Q: The target is an HD domain-containing protein: MFTLNKAALEAFVAPDYVGKDIMHGWAHIQRLLRLARQLASDYSHDPEVLELGAYFHGNIYAREDEIRRFLTETKLPAEQIERVVQAAYESQTDARPESIEGKLLHDAHLLEGGKTFMITKSLVTGTARGQSLEATLAYIENHVLGKFQCCLPESQALYAEKEAYTRDFLSELKSQL
The starting antibody Fv, numbered sequentially along each chain, is: VH: DVQLQESGPGLVKPSQSLSLTCSVTGYSITYYHDWNWIRQFPGNKLEWMGYIKYDGKILYNPSLKNRVSITRDTSKNQFFLKLNSVTAEDTARYYCTRGNGRFFYWGQGTLVTVSA VL: DIVMTQSQKFMSTSVGDRVSITCKASQNILIYLAWYQQKPGQSPKLLIYSITERFTGVPDRFTGSGSGTDFTLTINNMKSEDLADYFCQQYEDTPYTFGAGTKLELK

Here is the predicted structure of the unmutated complex.
């Protein structure tokens, strides 16, 4: 019998999020999951797979064996463990998701924070990594804009608006530098 | 701790079929990921040959579709490559891999020589 | 098929150098670009996927860059253990295809 222990889950993932800025820490997981649940309202899905997939998005490559042991100890059925692992892998921006939970998480990552977040997250992250403003703006133009696509139709429309806003922002900012 | 190991005959005569086995330990081939065959020719050129997915769906490189077949035995946690009507140009090191488009884990590879 | 071109088959370098290996795709492959390292007698190992993302355990002296059709693998502060063959690979569309490789050698 499976019973999700939220305190145990949070303790398990804490090393991956403690000490991170607001863009990458605990608040990031909560924003991701909230948006994924909003997108999920019109789709049949497993809410536990969606939630666990969100928590393991950031550590699935490095900690898959640990994740599988953790889920086994919580007595999650083996079939459900595979759905969680699949959702976590499919949530990555270079994935081609086939599961509904994977699509929801993938799109939620791209849509995080609405129109302004592509800019805000990039500036905060770039500063934290010691990048100049110019390097961060170049990164957005060369590695972010036009490079990603959402899976779900609703998400695609929202993402197009987000990219359009970002292009306008960069054009304005660069004209004043 | 996933490990992949290729096995099969190292020498095959022209016009015959080569048959290889990938034995997987530490991970079920029925759990998420694609299970691929990739070969490396003399001179280092790499060629993706095809995959069998975790759910059993198959895709082949079109350049090989008439000669190649990929199958699996989930009870043994193995998947297989069969390449028909081989020629000397099929001489290569054959790898099995796990990964969806980009290949995270590779076997050690097995050399197959096609020679009279 | 998407053709991946690594125009330099060999590159001479020295320990401590910054080395850049280039790769060109015959069409836009978006972010679906990976790099592999292969040392003599070993299987290829994934270094970078999504153009810029280092796989688990890959040292940060390896960086990927580029967009669309033009890609670069850069090794900062080259070490003797980095002497290997390097392959780019696209996974935008099947069949998945590789560059012919670039071999790093000591001067």
């Amino acid at each position: 019998m499976f019973t999700l222990n939220k305190a145990a889950l949070e303790a398990f993932v804490a090393p991956d999020y403690v000490g991170k800025d607001i863009m990458h820490g605990w608040a990031h997981i909560q924003r991701l999951l909230r948006l994924a649940r909003q997108l999920a309202s019109d789709y049949s899905h497993d809410p536990e797979v969606l939630e666990l997939g969100a928590y393991f998005h950031g550590n699935i490559y490095a900690r898959e064996d640990e994740i599988r042991r953790f889920l086994t100890e919580t007595k999650l059925p083996a079939e459900q463990i595979e759905r969680v692992v699949q959702a976590a892998y499919e949530s990555q921006t270079d994935a081609r998701p086939e599961s509904i939970e994977g699509k929801l998480l993938h799109d939620a990552h791209l849509l995080e924070g609405g129109k302004t977040f592509m800019i805000t997250k990039s500036l905060v992250t770039g500063t934290a990594r010691g990048q100049s403003l110019e390097a961060t703006l170049a990164y957005i133009e060369n590695h972010v804009l036009g490079k990603f696509q959402c899976c779900l139709p609703e998400s695609q429309a929202l993402y197009a608006e987000k990219e359009a806003y970002t292009r306008d922002f960069l054009s304005e900012l660069k004209s004043q530098l | 701790d996933v490990q992949l190991q290729e096995s099969g005959p190292g020498l095959v005569k022209p016009s015959q079929s080569l048959s290889l086995t990938c034995s997987v330990t530490g991970y079920s081939i029925t759990y998420y990921h694609d299970w691929n065959w990739i070969r490396q020719f003399p001179g280092n050129k790499l060629e993706w040959m095809g995959y069998i997915k975790y759910d059993g769906k198959i895709l082949y490189n079109p350049s090989l579709k008439n000669r190649v077949s990929i199958t699996r035995d989930t009870s043994k946690n193995q998947f297989f490559l069969k390449l028909n009507s081989v020629t000397a140009e099929d001489t290569a090191r054959y790898y099995c891999t796990r990964g969806n488009g980009r290949f995270f884990y590779w076997g050690q590879g097995t050399l197959v020589t096609v020679s009279a | 098929d998407i053709v991946m071109t690594q125009s330099q088959k060999f590159m001479s370098t020295s320990v401590g150098d910054r080395v850049s290996i280039t790769c060109k795709a015959s069409q836009n492959i978006l972010i679906y670009l990976a790099w592999y390292q292969q040392k003599p007698g070993q299987s290829p190992k994934l270094l970078i996927y999504s153009i810029t993302e280092r796989f688990t355990g890959v040292p940060d002296r390896f960086t990927g860059s580029g967009s669309g059709t033009d890609f670069t693998l850069t090794i900062n502060n080259m070490k003797s253990e980095d002497l290997a063959d390097y392959f780019c690979q696209q996974y935008e569309d099947t069949p998945y295809t590789f560059g012919a490789g670039t071999k790093l050698e000591l001067k």

A: Every structure and binding outcome here is a computed prediction, and nothing is measured.

Q: What do heavy F104D, light I31Y and light Y91T do in the first trial?

A: Predicted affinity falls sharply. In CDR-L3, light Y91 packs against and hydrogen-bonds to target D94, whereas the shorter threonine makes no stable contact, a plausible cause. Light Y31 trades target K147 for T93, and heavy D104 puts a charge against target Y61 where a ring lay.

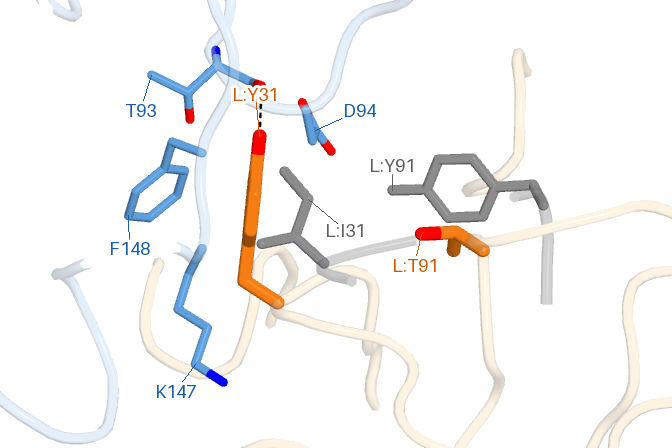
Light I31Y and Y91T by target T93, D94, K147 and F148, with old side chains gray, new ones orange and the target blue. These views use one predicted model apiece and draw its polar contacts as dashes; only those that persist from model to model count as bonds in the text.

Q: What about light Y91T with heavy Y31N and light L30Y?

A: This is expected to hurt badly. Light 91 again loses target D94, and light Y32 loses its hydrogen bond to target R96. Heavy N31 in CDR-H1 keeps target E82 and adds R68, while light 30 stays peripheral, so suspicion falls on Y91T.

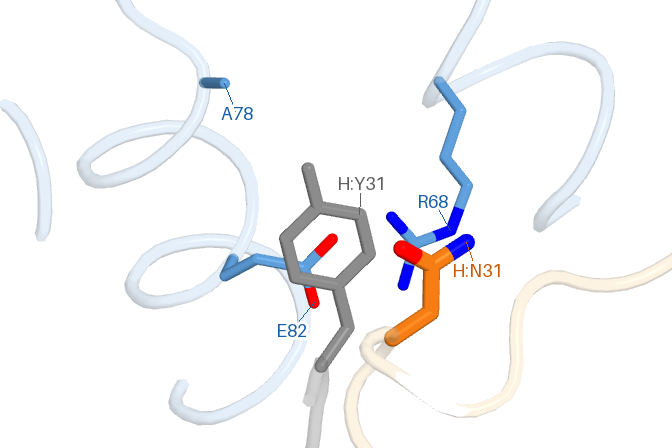
Heavy Y31N near target R68, A78 and E82.

Q: Next are heavy Y32D, light Y32T and light Y49D.

A: The variant is predicted to bind far more weakly, and has no reliable pose. In the baseline, heavy Y32 covers target Q86, Y89 and E90, while both light tyrosines rest against target D94. Removing three rings and adding acids near acidic residues probably costs packing and brings repulsion.

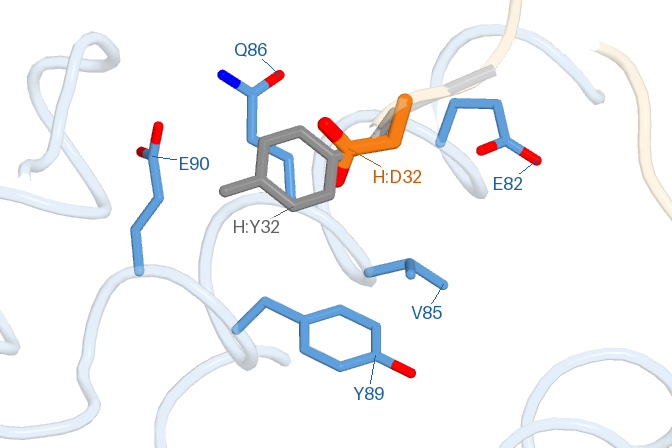
Heavy Y32D, laid onto the earlier pose, with target E82, V85, Q86, Y89 and E90.

Q: And heavy R102Y with light L30M and Y32I?

A: Predicted affinity falls steeply, and the binder's placement is uncertain. Heavy R102 in CDR-H3 normally forms a salt bridge with target D94, which a neutral tyrosine cannot do. Isoleucine likewise cannot replace light Y32's hydrogen bond to target R96. Either loss could matter.

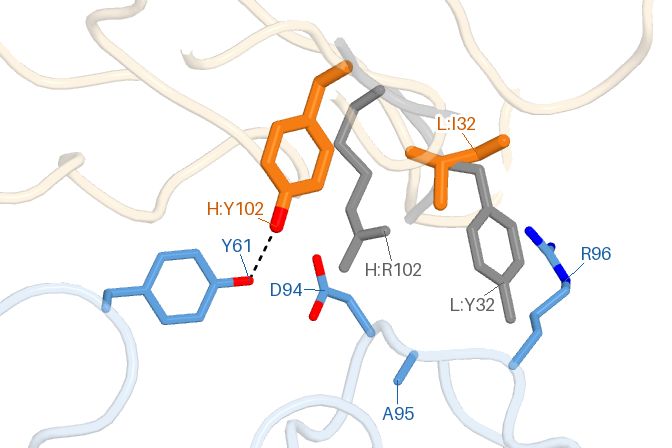
Heavy R102Y and light Y32I with target Y61, D94, A95 and R96.

Q: How do heavy Y54N, heavy R102K and light S50F fare?

A: They are predicted to diminish binding. The pose shifts, and although heavy K102 keeps the salt bridge to target D94, light F50 in CDR-L2 lacks the hydroxyl that bonded to that acid and lies against target Y61 instead. Heavy N54 also gives up a hydrogen bond to target Q86.

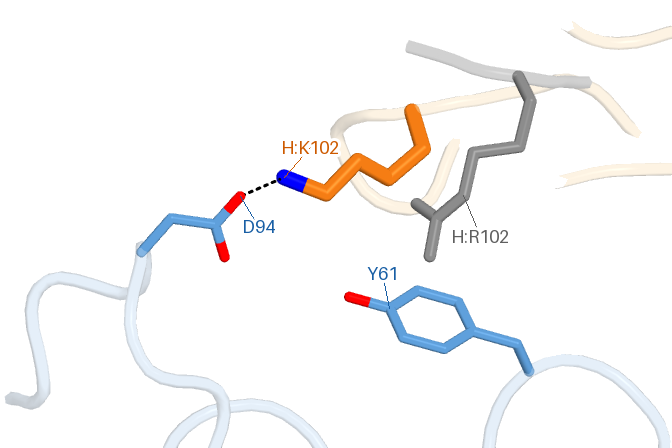
Heavy R102K by target Y61 and D94, with the old binder laid onto the new pose.

Q: What happens with heavy Y31S and F104L?

A: The pair is expected to help, and becomes the baseline. Where tyrosine only packed against target E82, heavy S31 hydrogen-bonds to it, a natural job for a small hydroxyl. Heavy L104 keeps a nonpolar contact with target Y61, and heavy Y54 gains a bond to target E98. Neither swap can take sole credit.

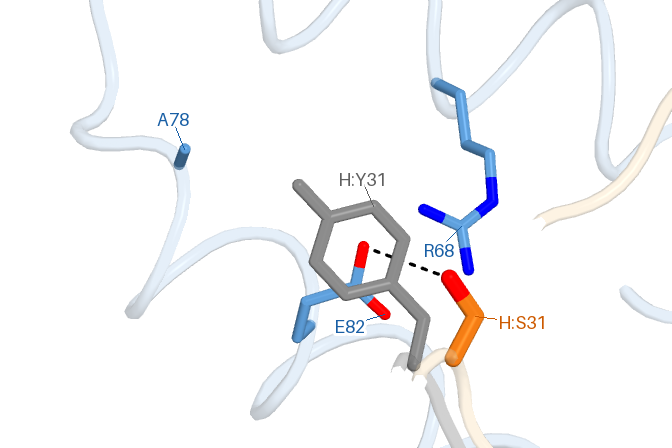
Heavy Y31S near target R68, A78 and E82.

Q: From there, what of heavy R98M, heavy L104D and light I31N?

A: This version is predicted to bind more weakly. Heavy D104 only grazes target Y61, whose ring probably prefers a nonpolar neighbour. Light N31 in CDR-L1 gains a backbone hydrogen bond with target K147 but leaves D94. Heavy 98 loses its charge and its faint contacts with target E64 and Y89.

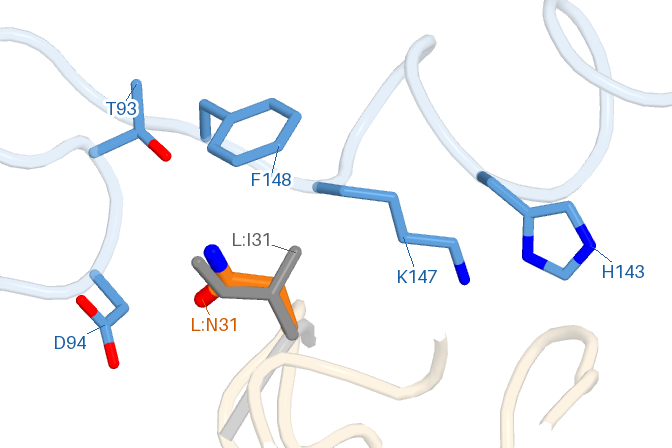
Light I31N among target T93, D94, H143, K147 and F148.

Q: Suppose the swaps are heavy H33L, heavy R102K and light S50T?

A: Predicted affinity rises, so all three carry forward. Light T50 keeps the hydrogen bond to target D94 and adds packing, plausibly through its extra methyl. Heavy K102 preserves arginine's bonds to target Y61 and D94, and heavy L33 still packs against target Y89. Meanwhile, heavy Y27 moves its hydrogen bonds from target E64 and R68 to D65.

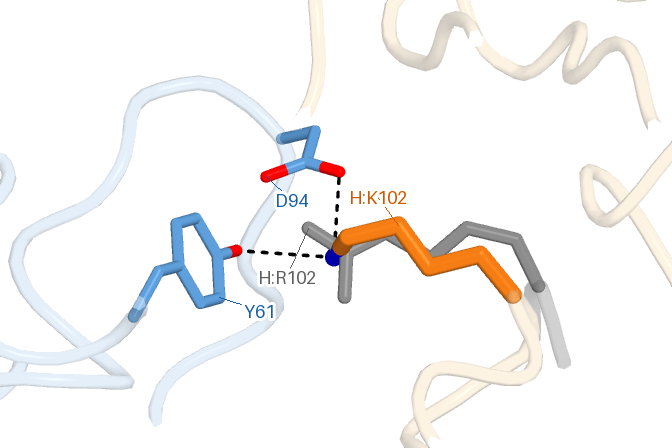
Heavy R102K with target Y61 and D94.

Q: What do heavy Y27V, heavy S31G and light Y49R change?

A: Predicted affinity holds about level, and the baseline stays. Heavy V27 retains only target R68, losing E64 and D65, and heavy G31 has no hydroxyl for target E82. Light R49, in the framework, adds a salt bridge to target D94 and a hydrogen bond to Q92, perhaps offsetting those losses.

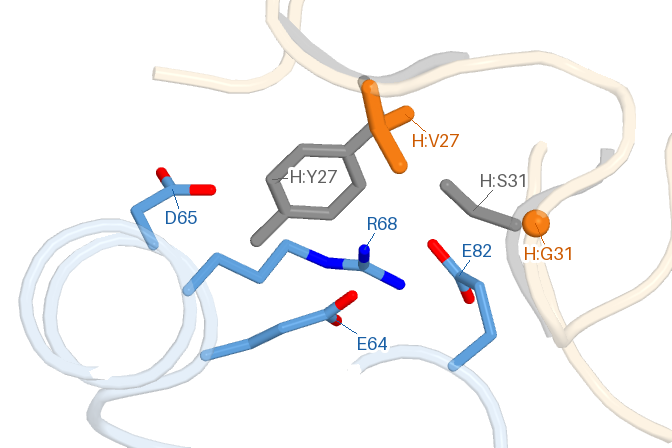
Heavy Y27V and S31G with target E64, D65, R68 and E82.

Q: And light Y49H, I51T and T56Y?

A: They are expected to make little difference, and are not kept. Light H49 lies against target Y61 as tyrosine did, and light 51 still just brushes target H143. Light Y56 in CDR-L2 extends its packing from target A62 to Y61, with no evident net benefit.

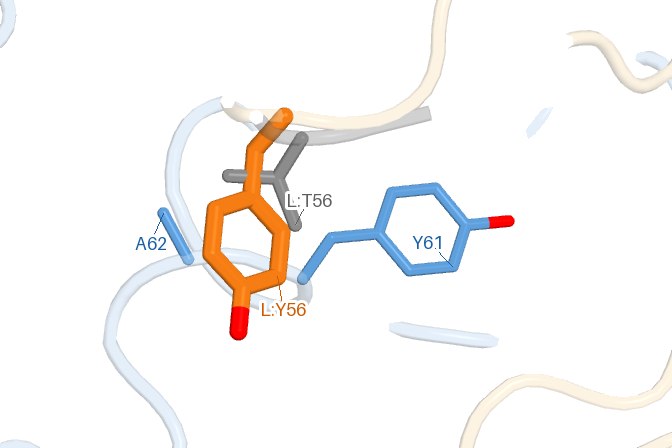
Light T56Y beside target Y61 and A62.

Q: How about heavy Y27D, heavy L104S and light I31W?

A: These are predicted to diminish binding greatly. Heavy D27 gains a salt bridge to target R68 but sits near the like charge of E64. Heavy S104 loses target Y61, and the bulky light W31 keeps target K147 and F148 but not D94. One new salt bridge apparently cannot repay the lost packing.

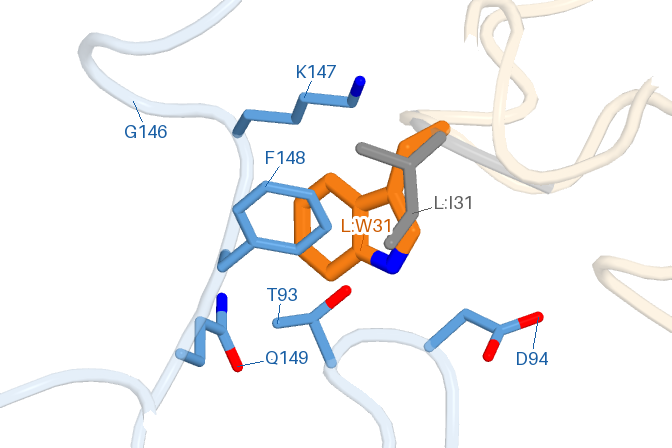
Light I31W among target T93, D94, G146, K147, F148 and Q149.

Q: What follows from heavy T30S, heavy L33F and light I31M?

A: The swaps are expected to hurt. Light M31 also drops target D94, hinting that isoleucine's branched shape fits this spot. Heavy S30 loses a marginal touch on target E82, and heavy F33 still meets target Y89. Elsewhere, heavy Y27 lets go of target D65, though bonds to target E98 appear.

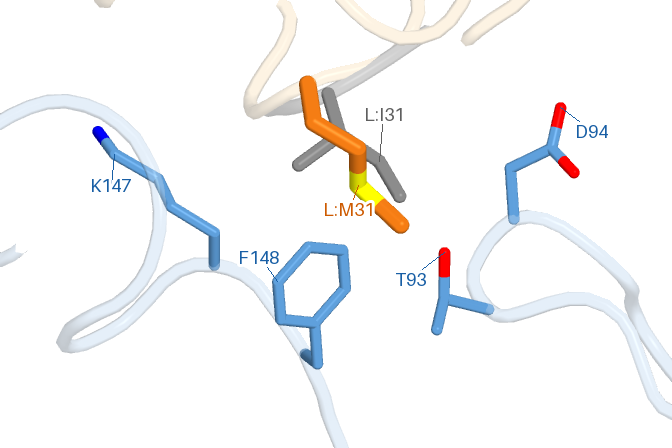
Light I31M with target T93, D94, K147 and F148.

Q: What about two leucines, heavy S31L and light Y49L?

A: Predicted affinity falls. Heavy L31 packs against target R68 and E82, but offers these charged residues no hydrogen bond as serine did to E82. Light L49 keeps target Y61, while heavy Y32 loses its bond to target E90. The lost polar contacts may be responsible.

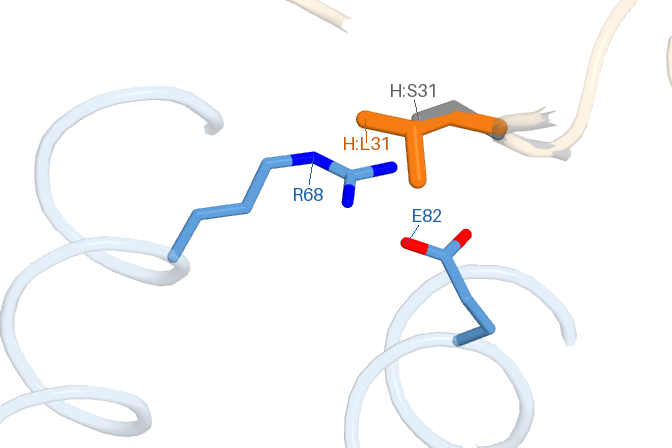
Heavy S31L near target R68 and E82.

Q: And heavy Y27A, heavy K102R and light Y91V?

A: This combination is predicted to bind much more weakly. Heavy A27 is too short to reach target E64, D65 or R68, and light V91 forfeits hydrogen bonds to target D94 and R96. Heavy R102 makes the same bonds as lysine, so the missing tyrosines are the likelier cause.

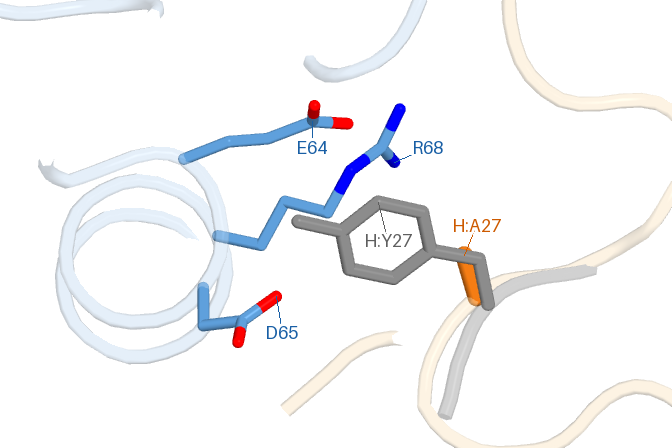
Heavy Y27A with target E64, D65 and R68.

Q: What do light Y32R, I51A and T52S do?

A: They are predicted to boost binding, and are kept. Tyrosine packed against target D94 and R96, whereas light R32 hydrogen-bonds to the backbone of target D94 and A95, despite R96's nearby positive charge. The smaller light A51 and S52 withdraw from target H143, perhaps making room for light S67, which now bonds to H143 and the backbone of target N142. Heavy S31 loses its bond to target E82, so that bond seems dispensable.

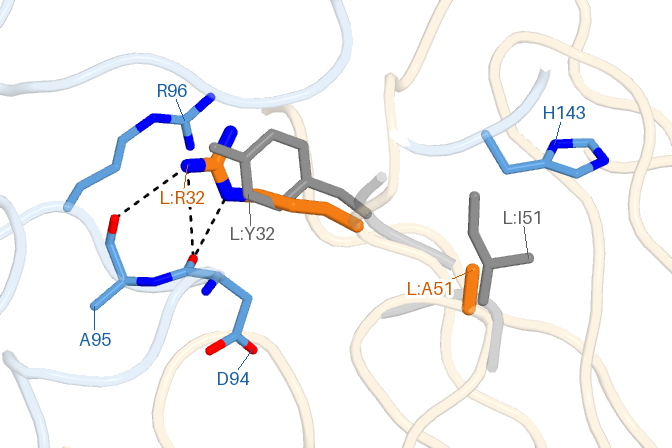
Light Y32R and I51A with target D94, A95, R96 and H143.

Q: Which design is best overall?

A: This last one, which is predicted to bind far more tightly than the start and has a confidently modelled interface. It carries heavy Y31S, H33L, R102K and F104L, plus light Y32R, S50T, I51A and T52S.
Its sequence is: VH: DVQLQESGPGLVKPSQSLSLTCSVTGYSITSYLDWNWIRQFPGNKLEWMGYIKYDGKILYNPSLKNRVSITRDTSKNQFFLKLNSVTAEDTARYYCTRGNGKFLYWGQGTLVTVSA VL: DIVMTQSQKFMSTSVGDRVSITCKASQNILIRLAWYQQKPGQSPKLLIYTASERFTGVPDRFTGSGSGTDFTLTINNMKSEDLADYFCQQYEDTPYTFGAGTKLELK

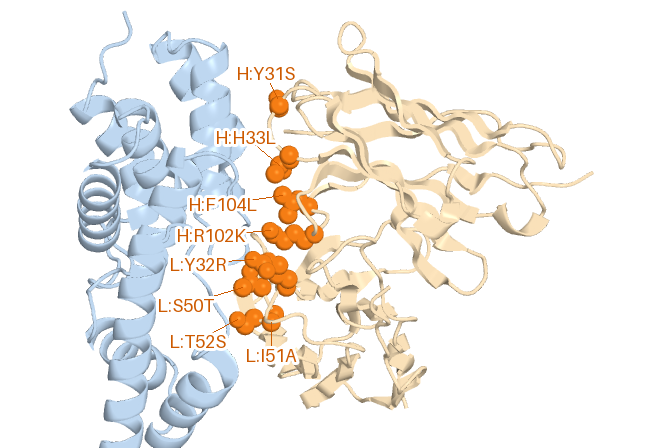
The final complex, with the target pale blue, the binder pale orange and changed side chains as orange spheres.

Q: What does this target want from a binder?

A: The predictions favor surrounding target D94 and its loop with a positive charge at heavy 102, a small hydroxyl residue at light 50, tyrosine at light 91, isoleucine at light 31 and a backbone-bonding arginine at light 32.

On the helices, they favor nonpolar side chains at heavy 104 and 33 against target Y61 and Y89, tyrosine at heavy 32 across target Q86 to E90, and serine at heavy 31 near target E82. Tyrosine suits heavy 27 beside target D65, though valine passes in one combination, and light 49 accepts histidine or arginine.

They disfavor shrinking light Y91, replacing light I31, small polar residues at heavy 104 and new acids near the target's acidic patches. Since swaps always come in groups, each single-position preference remains an inference.